The target was an immunity protein Imm33 domain-containing protein from Actinomycetaceae, possibly a single domain of it.

Target sequence: MADTQSPEIPEFIPKSGACLVTNTILSGEGRLKWCVREESARPEDNGWRFFSHIDTDEYLADPSNFTVISFNHAIRIEPAVMGLYDLPVGTDVQLVVDEKGRRFMDNETGDVVIGPSSDGDSPEDTHED

Starting nanobody, numbered sequentially along the chain: EVQLQASGGGFVQPGGSLRLSCAASGATLRLSNKGWFRQAPGKEREFVSAISPGRENTHYYADSVKGRFTISRDNSKNTVYLQMNSLRAEDTATYYCAWRVLDIWDPGYIYWGQGTQVTVSS

Predicted structure:
């Protein structure tokens, strides 16, 4: 069966579709950091886009620096991604890894979306907009 | 269905200013690279300016407009702007906004707006 998925990638979430990642994530040069869910016209595309902590705007401007992978493959690379699956289109978060573990923080509000909250540390007044 | 609406063109004297706007409807397209191109009669469409969606918020300008044009955006209005100062006759063109999006089959796909005319003449 030539179209069979690689046997080393478990089906963490059945039929979870495909997403885009930057090649720095796949190579291991960068760690998955920025996660956005976009609207998509393709039924196979679940809308997730993953970028590494080293991806510059210039790197992101070149479409050849992206690869389509399954969402299960993205989970294999960074297991925290599994928690993102059901978040709505428009989600725009960053992965924060510290001594309390992994959490996703909303890039617009600074709120913790998934994972442990830091009491009294809400960055609700992020006013870069 | 995504639609881009460019506006703000018009007639202006040399040395004057105009502000172009490009608003998207039908989807937010948060990750798009947003930009402006222009085309004068008998010439090829040329790049003017772009702003990246990334956290660096990088602004790009063609050499011919650096220091005179400023690109900006307002995410709350899903709109990108081009402030054009110190306008010259050679800036006369139809200006098009363009938003490049990430698509799994065509990650370089571009939505184009209708043009808005800018005429700089004494």

All structures, and all verdicts on whether a replacement strengthened, weakened or preserved binding, came from computation rather than measurement.

The first trial replaced A with Y at position 27 in the binder's CDR1, and the variant came out behind the starting design in the prediction. A27 had rested against E39 in a target loop, whereas the tyrosine variant could not be placed reliably on the target. A large aromatic ring may have been difficult to accommodate where a methyl group had sufficed. The starting design remained the parent.

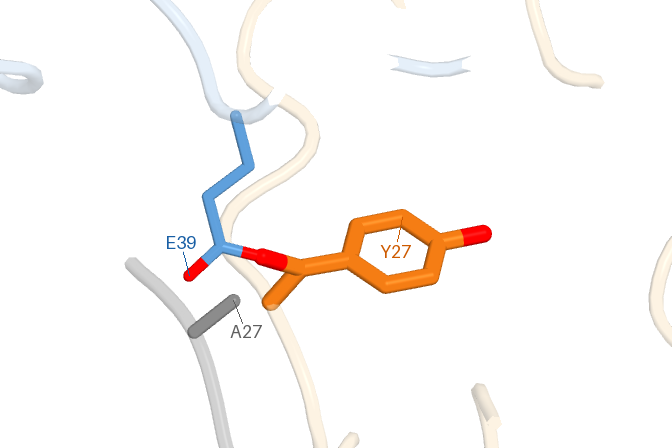
A to Y at binder position 27 near target E39, with the old side chain in gray, the new one in orange and target residues in blue. Throughout, dashed lines are the polar contacts of just the one model drawn; only those that persist from model to model count as bonds in the text.

In trial 2, E to K at position 56 in CDR2 made the modelled interaction weaker. E56 had lain against target T56 and D57 and formed a hydrogen bond to the D57 backbone, although this put its negative charge close to that of D57. Lysine might have been expected to relieve the repulsion, but the model found no dependable binding mode for it. Charge matching alone was evidently a poor guide here, and E56 was retained.

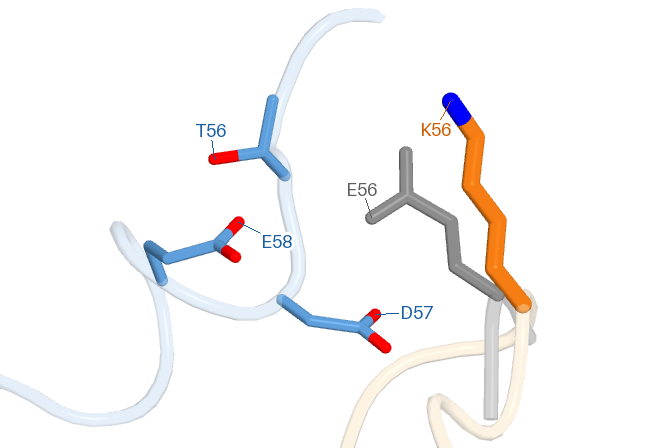
E to K at binder position 56, shown with target T56, D57 and E58.

Trial 3 changed W to E at position 105 in CDR3, and predicted binding stayed about the same. The tryptophan had contacted target R42 and E44. Glutamate kept the contact with R42 and formed a salt bridge to it, but also brought a like charge near E44. Elsewhere, binder P53 gained a contact with target L60. The electrostatic gain and penalty may have roughly cancelled on this loop of mixed charge. The replacement was not carried forward.

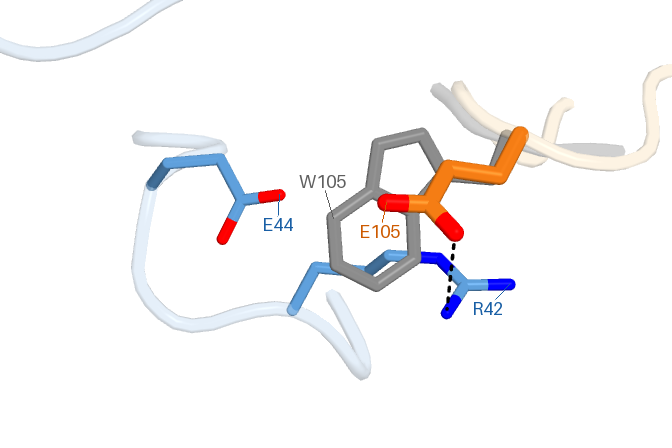
W to E at binder position 105, beside target R42 and E44.

With L to Q at position 31 in CDR1, trial 4 underperformed the parent in silico. L31 had nestled among target W34, V36, E38, R49 and F51, and its backbone had formed a hydrogen bond to E38. The glutamine variant had no well-defined position on the target. Its polar amide was probably a poor substitute for leucine on a strand surface rich in aromatic and aliphatic groups, and the leucine stayed.

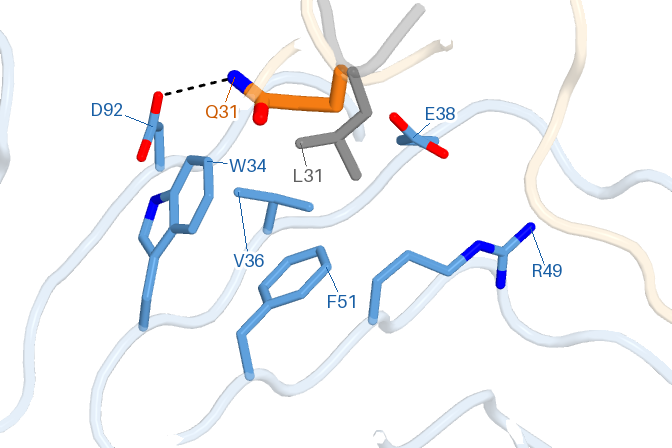
L to Q at binder position 31, among target W34, V36, E38, R49, F51 and D92.

Predicted binding was weaker in trial 5, which replaced I with N at position 104 in CDR3. The isoleucine had touched the nonpolar target residues L20 and V68, along with R42, E44 and D45 in a nearby loop. With asparagine, the arrangement of the complex became uncertain. The likely cost was the loss of a branched hydrocarbon side chain that could cover L20 and V68. The parent was unchanged.

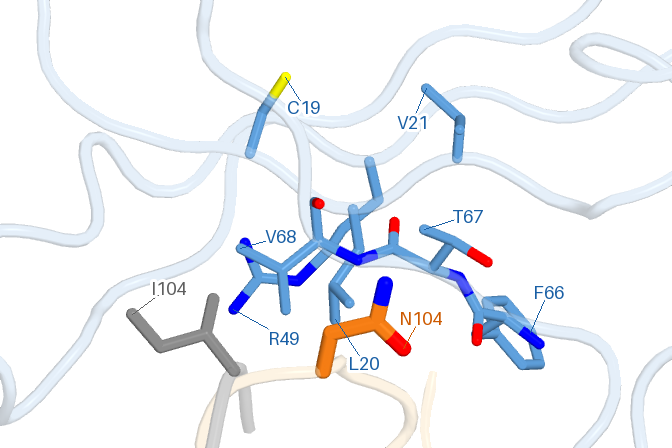
I to N at binder position 104, with the variant laid onto the parent's pose and target L20, R49, F66 and V68 among the residues drawn.

Trial 6 introduced R to F at position 100, also in CDR3, and came out behind in the prediction. R100 had donated a hydrogen bond to the backbone of A61 in a target helix. A phenylalanine side chain cannot make that bond, which may be why the variant did not settle into a credible complex. Arginine was kept.

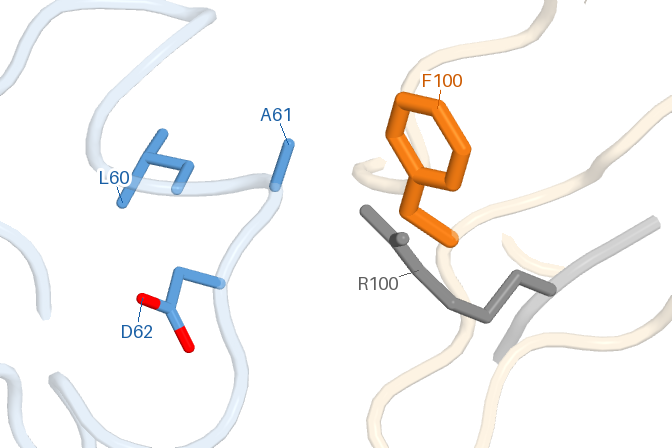
R to F at binder position 100, near target L60, A61 and D62.

In trial 7, S to G at position 52 in CDR2 made the modelled interaction much stronger. The serine had touched target D57 and formed a hydrogen bond with it, while glycine only grazed that residue. However, binder P53 now met D57, and the backbone of binder T28 gained a hydrogen bond to target E39. Binder L31 also picked up target F66 while giving up its packing against E38 and R49. Removing the side chain may have let the loops seat differently, with a benefit that outweighed the lost bond. This variant became the parent.

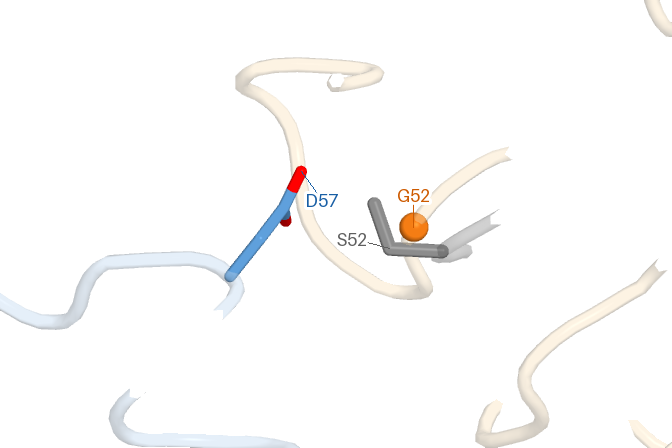
S to G at binder position 52, next to target D57.

The replacement in trial 8, T to R at position 58 in CDR2, left predicted binding far weaker. T58 had fitted against target D57 and formed hydrogen bonds to it through both backbone and side chain. Although arginine is complementary in charge to target D57 and E58, no convincing complex emerged. The site probably depended on a short hydroxyl-bearing side chain at the right distance, a geometry that arginine could not reproduce. T58 was retained.

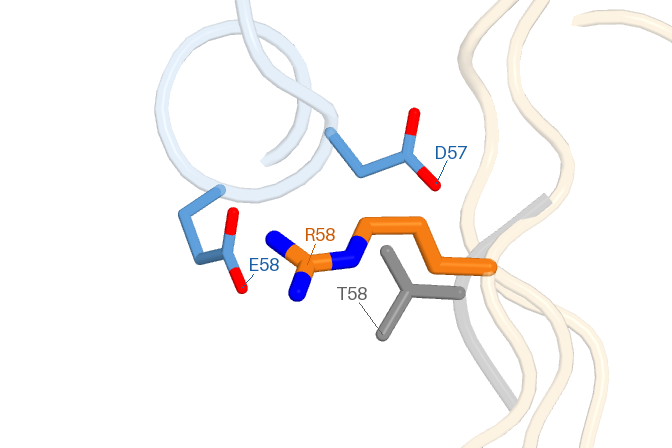
T to R at binder position 58, shown with target D57 and E58.

Trial 9 changed E to L at position 56, and the variant underperformed the parent by a wide margin in silico. E56 had still contacted target T56 and D57 and bonded to the D57 backbone, with the like charges of D57 and E58 nearby. Leucine removed the charge, but the binder's placement became unreliable, as it had with lysine. Glutamate may have supported the local loop geometry in a way that neither alternative could, though the contacts did not settle the question. The replacement was discarded.

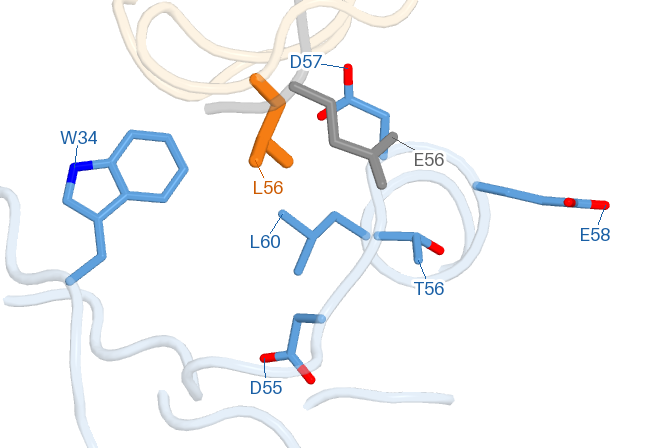
E to L at binder position 56, with target W34, T56, D57 and E58 among the residues drawn.

Trial 10, R to L at position 55 in CDR2, came out ahead in the prediction. In the parent, R55 had leaned on target W34 and N107, and leucine kept only the W34 contact. A salt bridge between binder D103 and target R49 also disappeared. The lost contacts did not account for the improvement, but a compact nonpolar side chain plausibly suited the W34 ring better than a long, charged one. L55 joined G52 in the new parent.

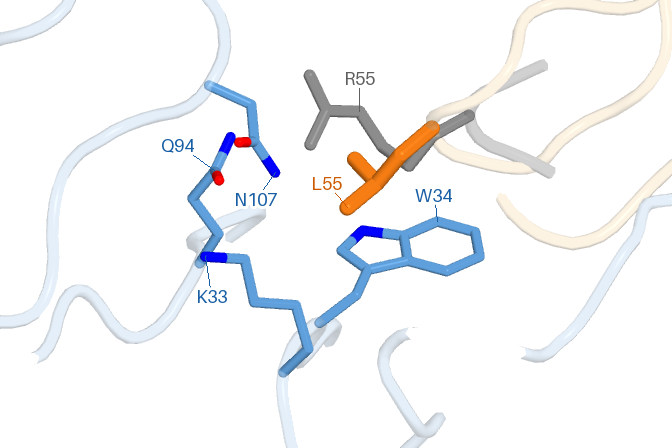
R to L at binder position 55, near target K33, W34, Q94 and N107.

Predicted binding was stronger after N to G at position 57 in CDR2, the replacement in trial 11. Both the asparagine and the glycine made only marginal contact with target D57. The difference appeared at the neighboring binder residue E56, which lost its contact with target T56 and its hydrogen bond to the D57 backbone, but also no longer held its charge close to D57. The flexibility of glycine may have allowed the loop to relax and ease that repulsion. The parent now carried G52, L55 and G57.

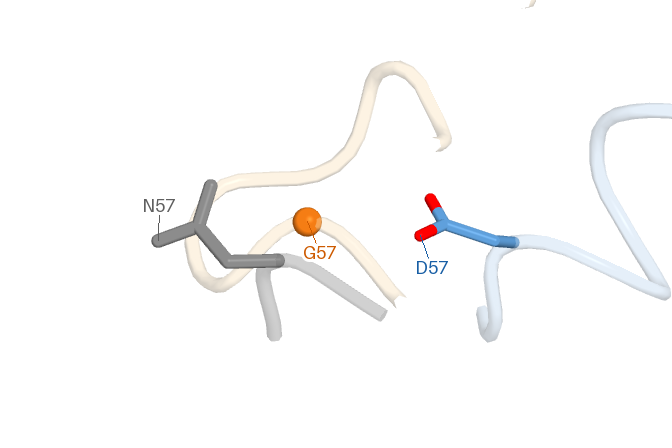
N to G at binder position 57, beside target D57.

In trial 12, I to T at position 110 in CDR3 left the modelled interaction essentially unchanged. Neither side chain made a persistent contact with the target, consistent with a position that tolerated a more polar residue because it lay outside the interface. The parent kept its isoleucine.

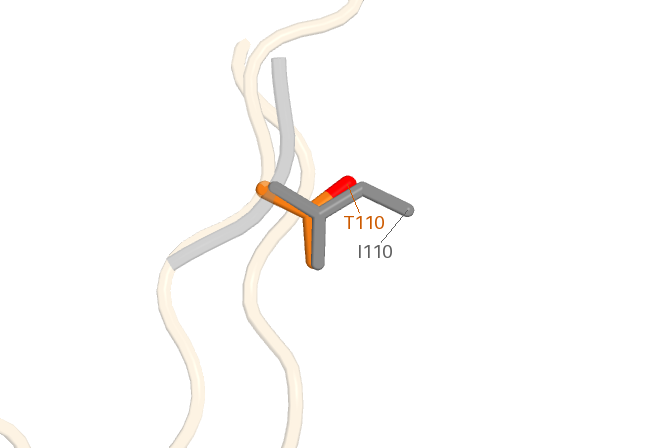
I to T at binder position 110, with no target residue close enough to be drawn.

Trial 13 applied L to Q at position 31 to the current parent, and the variant fell far behind in the prediction. L31 now sat against target F51 and F66, with its backbone still bonded to E38. Glutamine again left the complex without a trustworthy arrangement. The result in both backgrounds supported the inference that this aromatic patch favored a hydrophobic partner, and L31 was retained.

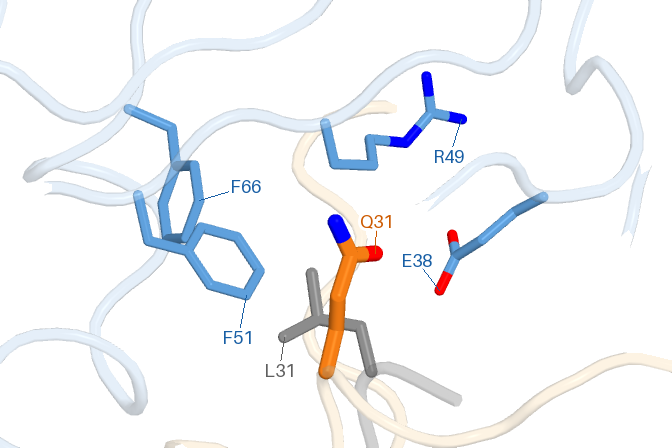
L to Q at binder position 31, shown with target E38, R49, F51 and F66.

R to H at position 30 in CDR1 made the modelled interaction far weaker in trial 14. R30 had stretched along target W34 and V36, formed a salt bridge with D92 and bonded through its backbone to E38. The histidine variant could not be docked with any certainty. Being shorter and mostly uncharged at neutral pH, histidine probably could not both cover the nonpolar surface and pair with D92. The arginine stayed.

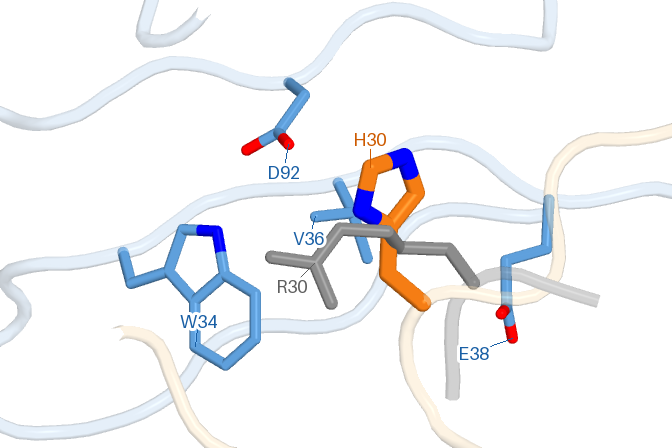
R to H at binder position 30, among target W34, V36, E38 and D92.

Trial 15 replaced L with W at position 55 and strongly underperformed the parent in silico. Both side chains contacted target W34. The variant even gained a contact between binder A27 and target E39, and a hydrogen bond from the backbone of binder G57 to target D57, so the contacts did not explain the decline. Since leucine had also outperformed arginine, the site may have preferred a nonpolar side chain of moderate size. The replacement was not adopted.

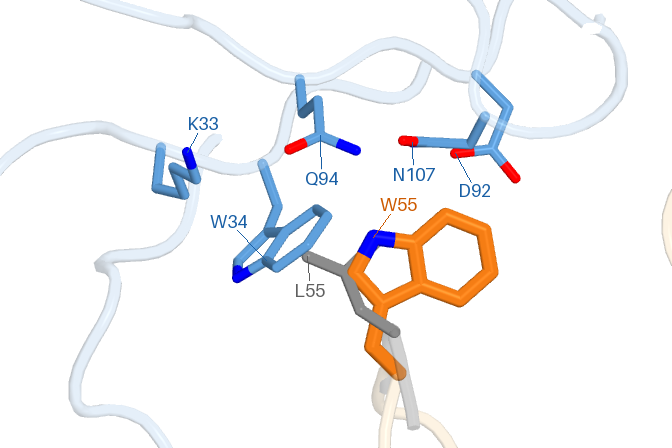
L to W at binder position 55, near target K33, W34, D92, Q94 and N107.

The best design overall was the one from trial 11, which combined S to G at position 52, R to L at position 55 and N to G at position 57, all in CDR2. Its predicted binding was far stronger than that of the starting design, and its interface was modelled with confidence.

Final sequence: EVQLQASGGGFVQPGGSLRLSCAASGATLRLSNKGWFRQAPGKEREFVSAIGPGLEGTHYYADSVKGRFTISRDNSKNTVYLQMNSLRAEDTATYYCAWRVLDIWDPGYIYWGQGTQVTVSS

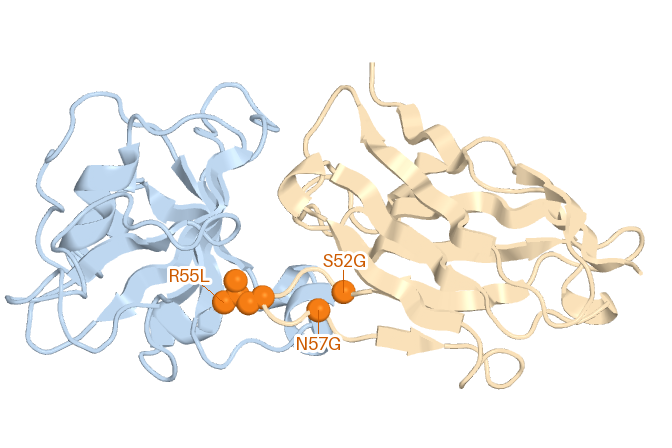
The final complex, with the target in pale blue, the binder in pale orange and the side chains that differ from the start as orange spheres.

Against this target, the predictions favored nonpolar side chains on the exposed hydrophobic strand residues, supported by precisely placed polar groups. In CDR1, they favored arginine at position 30 to span target W34 and V36 and reach D92, and leucine at position 31 against target F51 and F66, with both backbones bonded to target E38. In CDR3, they favored the hydrophobic I104, which finally lay against target L20, P63 and F66. Binder L102 and P107 covered target L60, A61 and P63, but were not varied. Binder W105 contacted target L20, V68 and the loop around R42, although glutamate had done about as well there in the starting design.

In CDR2, the predictions favored the short, polar T58 bonded to target D57, a medium-sized nonpolar residue at position 55 against target W34, and glycine at positions 52 and 57. They disfavored polar amides at positions 31 and 104, bulky aromatics at positions 27, 55 and 100, histidine at position 30 and leucine at position 56. They also disfavored positive charges at positions 56 and 58, despite the acidic target residues nearby.